Minibinder design against a Lunatimonas FMN-binding protein

The starting design is a 63-residue helical minibinder that sits across a helix and neighboring strands of its target, a pyridoxamine 5'-phosphate oxidase-related FMN-binding protein from Lunatimonas (possibly one domain of it).

Target sequence: MLFDGKTSLDEVLHRVREELKLGASLPNHPFHFFPFCTSGADARYVVLRHTTSDLALWFFTDSRSSKVGQILKNSEVAAVFYHPEKRFQVRVKARANIHHQDEISASFWDQVKGEARKAYGSVVYPGHRIATPADAHHWIEKVDDRFFAAVMLEVKKLDVMQLDGLTHLRAEFVKNRDHWEMHWVAP

Starting binder: NMTPADRARRERLRQQLAAYARAKGMSEAEIEAALSKLDRLVMHWKQGKLGMTAQEFIEFSAQ

This is the structural model for those sequences.
């Protein structure tokens, strides 16, 4: 378990922050791939690339993808993380901020090495209809950051549920300016 | 749009980054690249666009 009924809310938040940090740094961590949800009831898995102590969560994507257009139309987004061994769920409400061809995206692009850069250099944009799968297996000759986007999730609310037989625990954390308002809530 | 206070803060962060990078054994070329990255990002960092503490920003700049 991540926590029990005797764990303080401050300690629960600290432990969630540490699990998110591990999710970004360890490819085998259950939080590494996570469902990311955009307005219009759309969702897909993305990869957790970086986290901060202020709960900024970062992932990378193709700037031409439908999720980028959806974020630009409405920046309110959600994510969910589940740890199958510790049996807890984290629901996230956030505001998404897109960085594309700016100083911030460039700084993350420097960290994308070698063949990994091809993920952001396909000739055919993500989701474009094609006649056969091979039609999409072409990359721009000189792969650069033109289609690379770094997305920051500014977390506004966490809803954390610890599964424990019939005695589940649930806590909510709401960002208010520079601090977290914290409450136990009914599961 | 950097004020004198902003320039002083950048200089302190640059010194902290250089010390951190040398402790990690980074080459002079790697240190200069890290300082250049810090210079490009410090106002974005101050504005909260990265969501980082000062220490996290130093470490991020060093990659």
């Amino acid at each position: 378990m991540l926590f029990d009924g005797k764990t303080s809310l401050d300690e629960v938040l600290h432990r969630v922050r540490e699990e998110l940090k591990l999710g970004a740094s360890l490819p085998n961590h259950p939080f590494h791939f996570f469902p990311f949800c955009t307005s219009g009831a759309d969702a897909r898995y993305v990869v957790l690339r970086h986290t901060t102590s202020d709960l900024a969560l970062w992932f990378f994507t193709d700037s031409r993808s439908s999720k980028v257009g959806q974020i630009l139309k409405n920046s309110e987004v959600a994510a969910v993380f589940y740890h199958p061994e510790k049996r807890f769920q984290v629901r996230v409400k956030a505001r998404a901020n897109i960085h594309h061809q700016d100083e911030i995206s460039a700084s993350f692009w420097d960290q994308v090495k070698g063949e990994a850069r091809k993920a952001y250099g396909s000739v055919v944009y993500p989701g474009h209809r094609i006649a056969t799968p091979a039609d999409a297996h072409h990359w721009i000759e000189k792969v650069d950051d033109r289609f690379f986007a770094a997305v920051m999730l500014e977390v506004k609310k966490l809803d954390v549920m610890q599964l424990d037989g019939l005695t589940h625990l649930r806590a909510e954390f709401v960002k208010n300016r520079d601090h977290w308002e914290m409450h136990w809530v009914a599961p | 749009n950097m004020t004198p206070a902003d320039r002083a803060r950048r200089e302190r962060l640059r010194q902290q980054l250089a010390a951190y990078a040398r402790a990690k054994g980074m080459s002079e070329a790697e240190i200069e690249a890290a300082l250049s990255k810090l210079d490009r990002l410090v106002m974005h960092w101050k504005q909260g666009k990265l969501g980082m503490t000062a220490q996290e920003f130093i470490e991020f700049s060093a990659q």

The binder's second helix lays K37, L41 and H44 along target E103, I104 and S107. The following loop reaches target W58 and T52, while the third helix brings E56 to target S53 and F60 to target F108. None of these binders has been made or assayed, so every structure and binding effect is a prediction. Each variant is compared with the parent, the best design up to that point. Substitutions are always in the binder.

1. G51D+F60Y changes a loop glycine whose backbone hydrogen-bonds to target T52 and a phenylalanine resting on target S107 and F108. The variant scores far below the parent and cannot be placed reliably. Aspartate may be repelled by target E154, or the tyrosine hydroxyl may fit poorly; their effects cannot be separated.

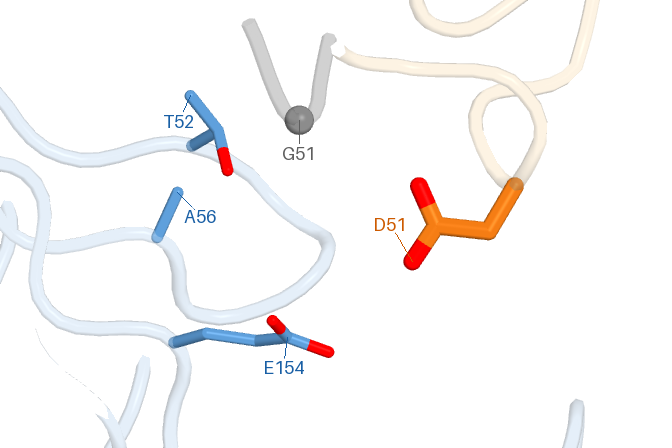
G51D overlaid on the parent's pose near target T52, A56 and E154, with the old side chain gray, the new one orange and target residues blue. Each close-up shows one of several predicted models, with close polar atoms joined by dashes; the text counts only contacts that most of the models share.

2. H44Y+Q63R replaces a histidine that hydrogen-bonds to target E103 and lies against I104, and a terminal glutamine that grazes target Q111. It is predicted to weaken binding greatly, leaving the binder's position uncertain. The longer tyrosine may be unable to reproduce the histidine's bond, though R63 could also contribute.

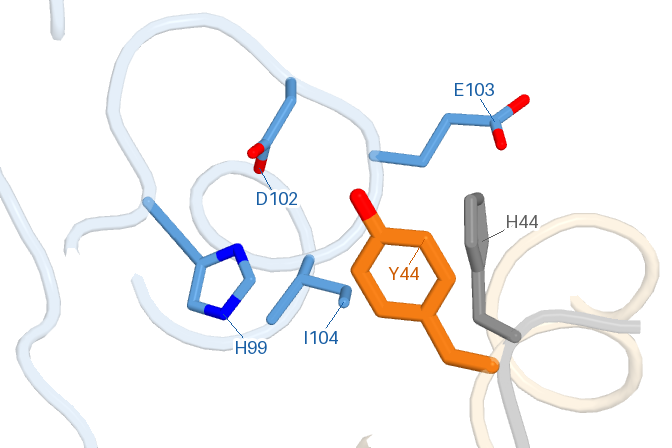
H44Y overlaid on the parent's pose, with target H99, D102, E103 and I104.

3. L41W+K49Q alters the leucine nestled against target E103, I104 and S107, and a lysine leaning on I104. The pair underperforms badly in silico, with no dependable binding geometry. Tryptophan may crowd the target helix, and glutamine offers I104 a shorter nonpolar stretch than lysine.

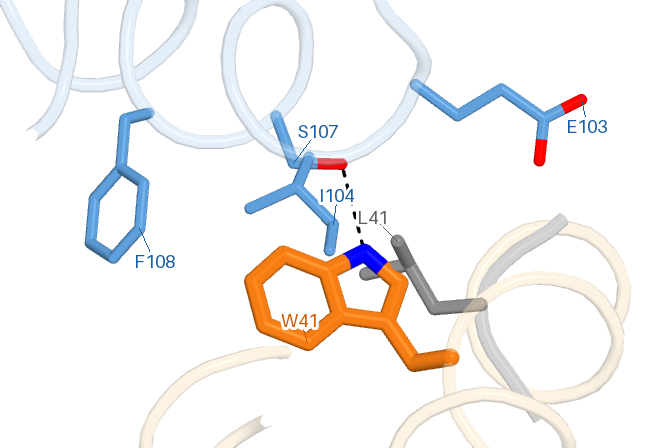
L41W with target E103, I104, S107 and F108.

4. L41N+M52S changes the same leucine and a methionine that only brushes target H50 and T52. It scores far below the parent, and no clear arrangement emerges. Both new residues are polar, and lost hydrophobic cover over target I104 is a plausible cost.

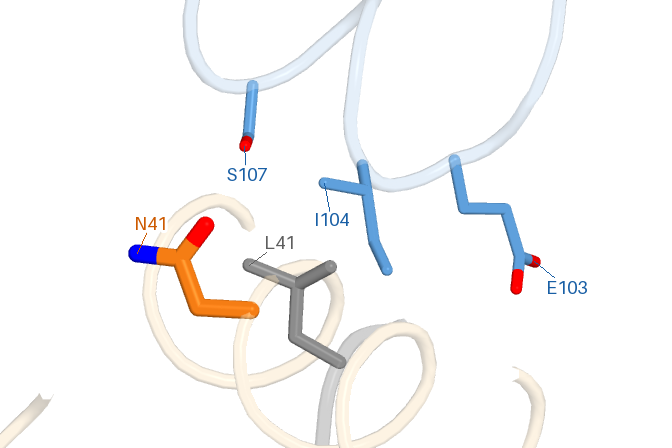
L41N overlaid on the parent's pose, with target E103, I104 and S107.

5. K37P replaces a lysine lying against target S107. Predicted binding weakens sharply, and the binder's placement becomes unreliable. Proline removes the long side chain and probably also distorts the second helix.

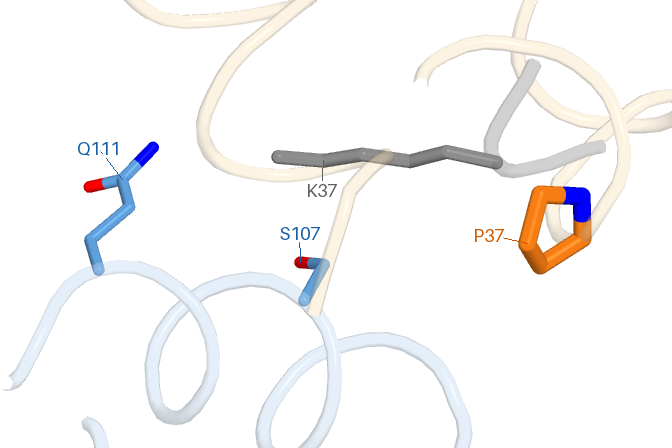
K37P overlaid on the parent's pose, with target S107 and Q111.

6. A29E+G51R changes an alanine with no consistent target contact and the glycine bonded through its backbone to target T52. The variant outperforms the parent in silico, and both substitutions are carried forward. R51 keeps the backbone bond, lies against target D54, A56, M152 and E154, and forms salt bridges with D54 and E154, despite the like charge of target K175 nearby. Binder R40 also pairs with target D110, while binder M52 and F60 settle against target T52 and H50, respectively. E29 stays off the interface, so arginine filling an acidic patch is the likelier explanation, though this variant does not isolate it.

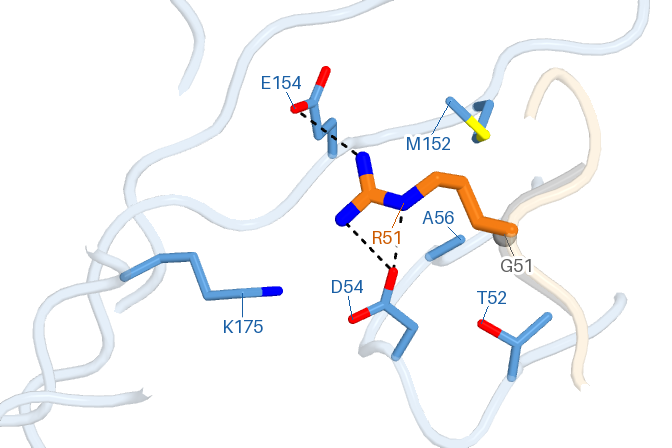
G51R with target T52, D54, A56, M152, E154 and K175.

7. L41R+F60L replaces the leucine on target I104 and S107 and the phenylalanine on target H50, S107 and F108. It scores far below the new parent, without a trustworthy placement. A charge at 41 probably suits I104 poorly, and leucine at 60 gives up aromatic contact with F108.

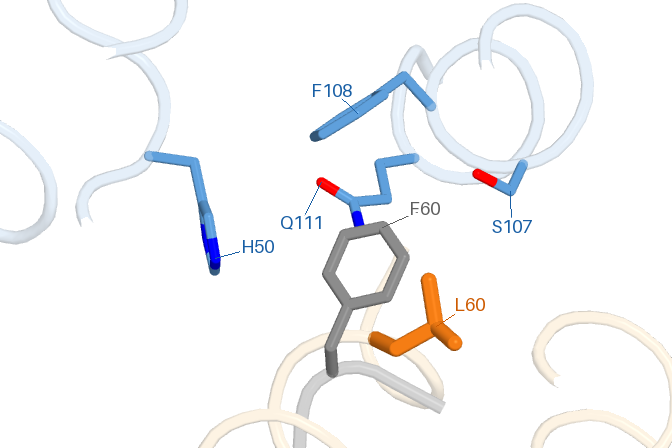
F60L overlaid on the parent's pose, with target H50, S107, F108 and Q111.

8. F57L changes a third-helix residue that has no sustained contact with the target. It is predicted to strengthen binding and joins the parent. L57 also stays clear of the target, but binder L50 regains its starting contact with target W58. Meanwhile binder M52 eases away from target H50 and T52, and binder E56 fits less closely against target S53 while keeping its hydrogen bonds. The contacts do not clearly explain the gain; repacking within the binder may be responsible.

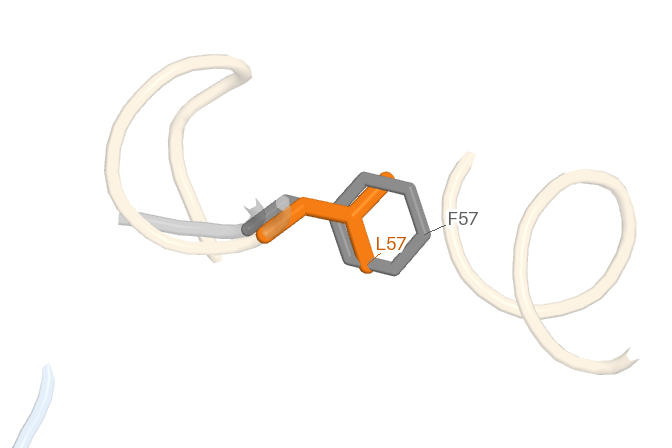
F57L, with no target residue close enough to be drawn.

9. L50M+M52W changes the leucine touching target W58 and I104 and the methionine skimming target H50 and T52. The variant underperforms by a wide margin in silico. W52 now rests on H50 and T52, but M50 keeps only I104. Binder K37 and Q63 lose the hydrogen bonds they make in the parent, to the target S107 backbone and Q111, and R51 leaves target A56. The reshaped loop may shift the whole binder, outweighing the added contact.

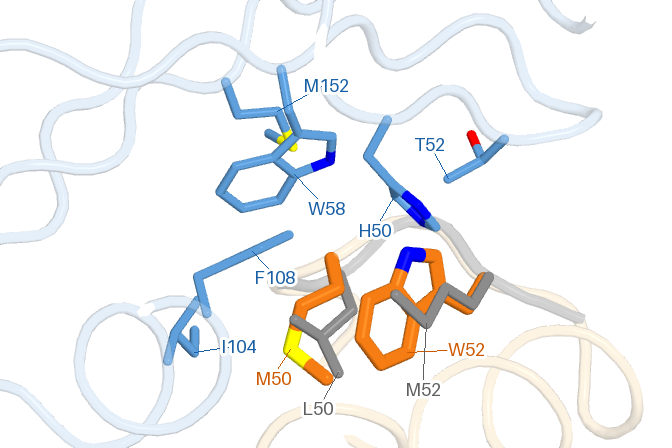
L50M+M52W with target H50, T52, W58, I104, F108 and M152.

10. E56N+F60M replaces the glutamate that lies against target T52 and hydrogen-bonds to the side chain and backbone of S53, plus the phenylalanine on target S107 and F108. Predicted binding is much weaker and the geometry unresolved. Asparagine is neutral and may fall short of S53, while methionine lacks a ring to set against F108.

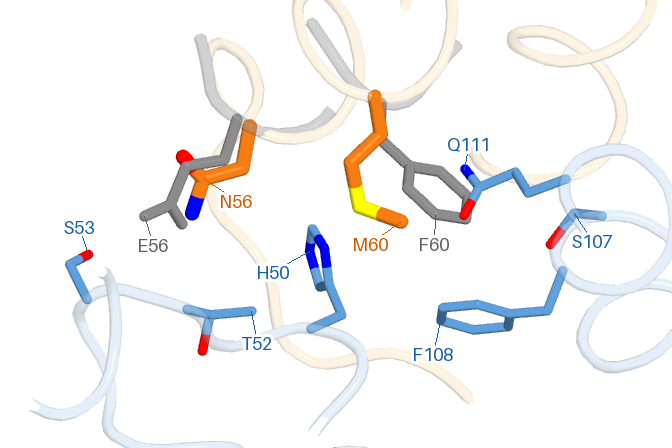
E56N+F60M overlaid on the parent's pose, with target H50, T52, S53, S107, F108 and Q111.

11. K37S shortens the lysine that rests on target S107 and bonds to its backbone. It scores far below the parent and has no reliable placement. Since serine fails as proline did, the lysine's reach or charge probably matters, beyond any helix distortion.

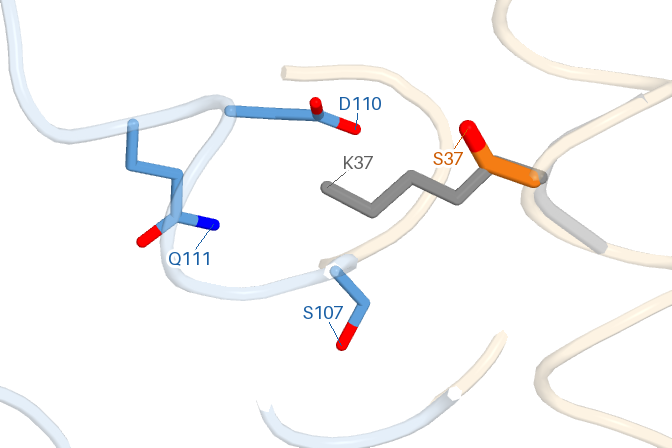
K37S overlaid on the parent's pose, with target S107, D110 and Q111.

12. R51A trims the arginine that, in this parent, touches target D54, A56 and M152 and forms a salt bridge with D54. It is predicted to weaken binding. A51 retains only the backbone bond to target T52. This single substitution supports a contribution from the arginine side chain itself, even with target K175 close by.

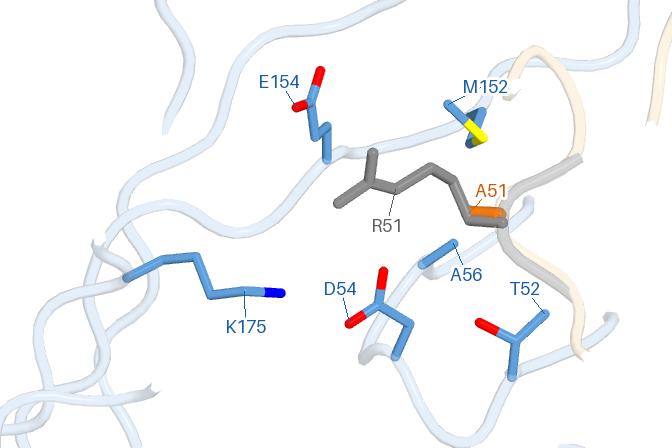
R51A with target T52, D54, A56, M152, E154 and K175.

13. M52I+E56P changes the methionine at the fringe of target H50 and T52 and the glutamate bonded to target S53. The pair underperforms severely in silico, with no settled position on the target. Proline cannot make the glutamate's side-chain bonds, and branched isoleucine may constrain the loop.

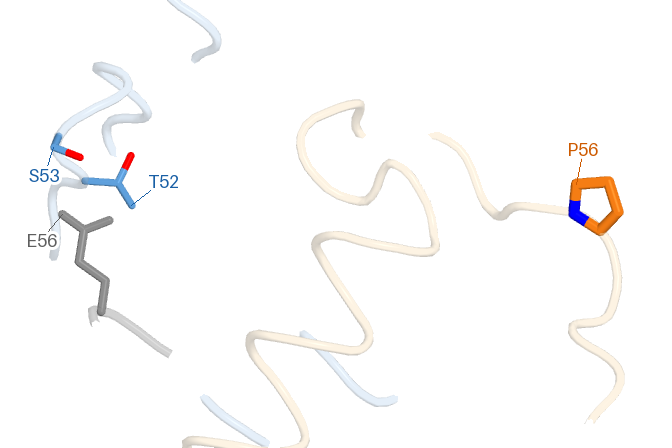
E56P overlaid on the parent's pose, with target T52 and S53.

14. E56Q swaps the carboxylate bonded to target S53 for an amide of nearly the same size. It scores far below the parent, and the complex becomes uncertain. Length alone is not enough, which suggests that the site needs the negative charge or a pair of accepting oxygens.

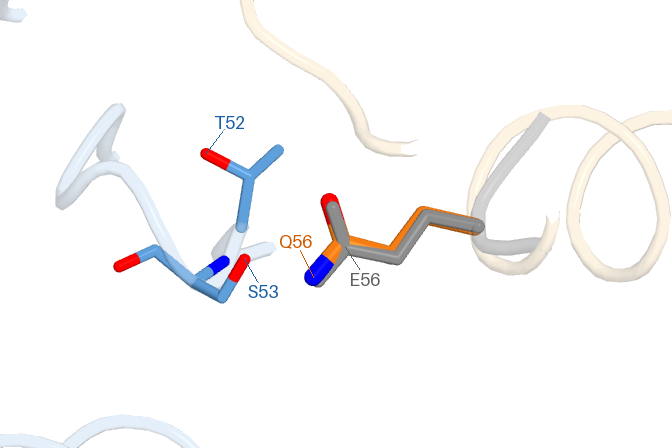
E56Q overlaid on the parent's pose, with target T52 and S53.

15. L50F enlarges the leucine set against target W58 and I104. The substitution is predicted to weaken binding greatly. F50 touches both residues, but binder K37 loses its bond to the target S107 backbone, K49 leaves target I104, and R51 leaves target A56. As with the methionine-containing variant, a poorer fit at 50 may displace the binder; here no second substitution clouds the result.

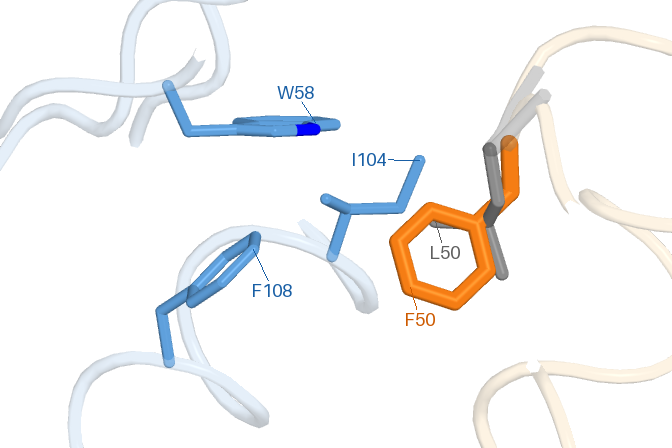
L50F with target W58, I104 and F108.

16. M52I+E56L replaces the methionine lightly touching target H50 and T52 and the glutamate anchored on target S53. It scores far below the parent and yields no dependable arrangement. Leucine offers S53 no hydrogen-bond partner, although the effect of I52 remains untested alone.

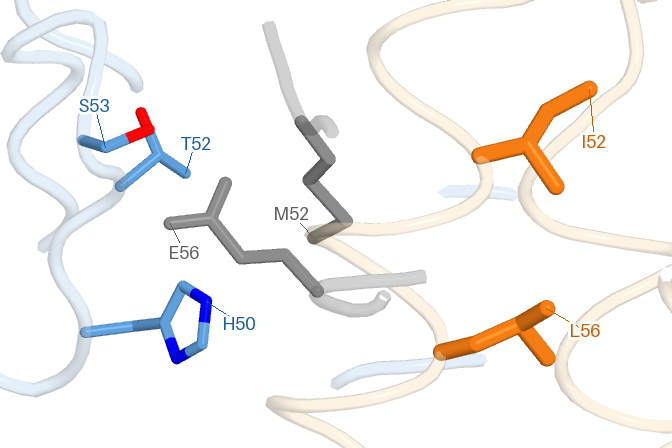
M52I+E56L overlaid on the parent's pose, with target H50, T52 and S53.

17. E56T+Q63N shortens the glutamate bonded to target S53 and the glutamine bonded to target Q111. The variant underperforms heavily in silico, its placement unclear. Both side chains may fall short of their partners, and the lost carboxylate could be enough, judging by E56Q.

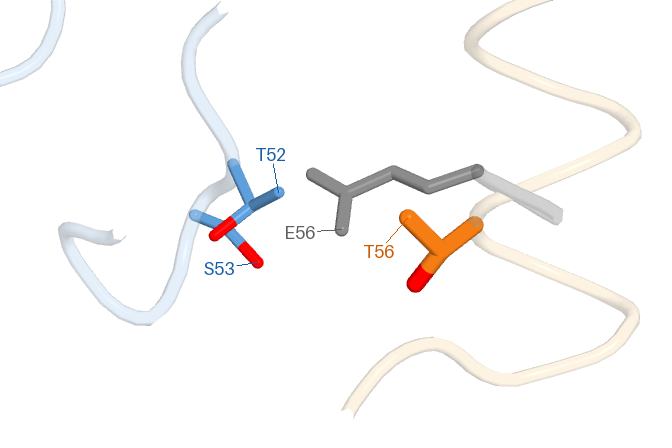
E56T overlaid on the parent's pose, with target T52 and S53.

The best design is variant 8, carrying A29E+G51R+F57L. It scores far above the starting design, and its interface is predicted with confidence.

Final binder: NMTPADRARRERLRQQLAAYARAKGMSEEEIEAALSKLDRLVMHWKQGKLRMTAQELIEFSAQ

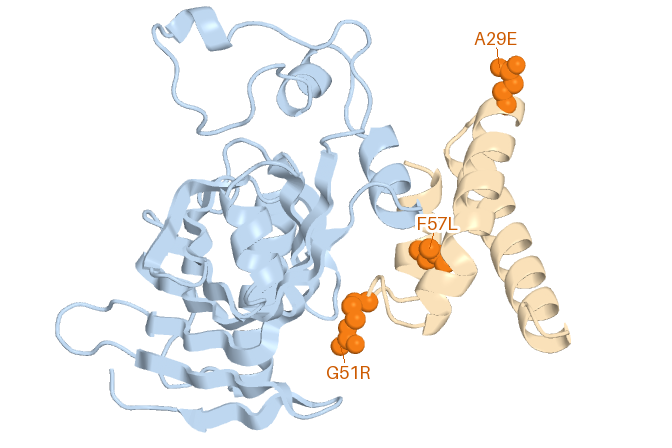
The final complex, with the target pale blue, the binder pale orange and side chains that differ from the start as orange spheres.

Along the target helix, the predictions favor a long lysine at binder position 37 for S107, leucine at 41 for I104, histidine at 44 for E103, and phenylalanine at 60 for F108, with K49 and Q63 contacting target I104 and Q111. Apart from 37, these positions were varied only in pairs, so their preferences are less certain.

On the strands and adjoining loop, the predictions favor leucine at binder position 50 against target W58 and I104, arginine at 51 for the acidic patch around target D54, and glutamate at 56 for target S53. Behind the interface, leucine is preferred to phenylalanine at 57. They argue against added bulk at 50, shortening 37 or 51, proline at the helical contacts, and any loss of the carboxylate at 56, even to glutamine.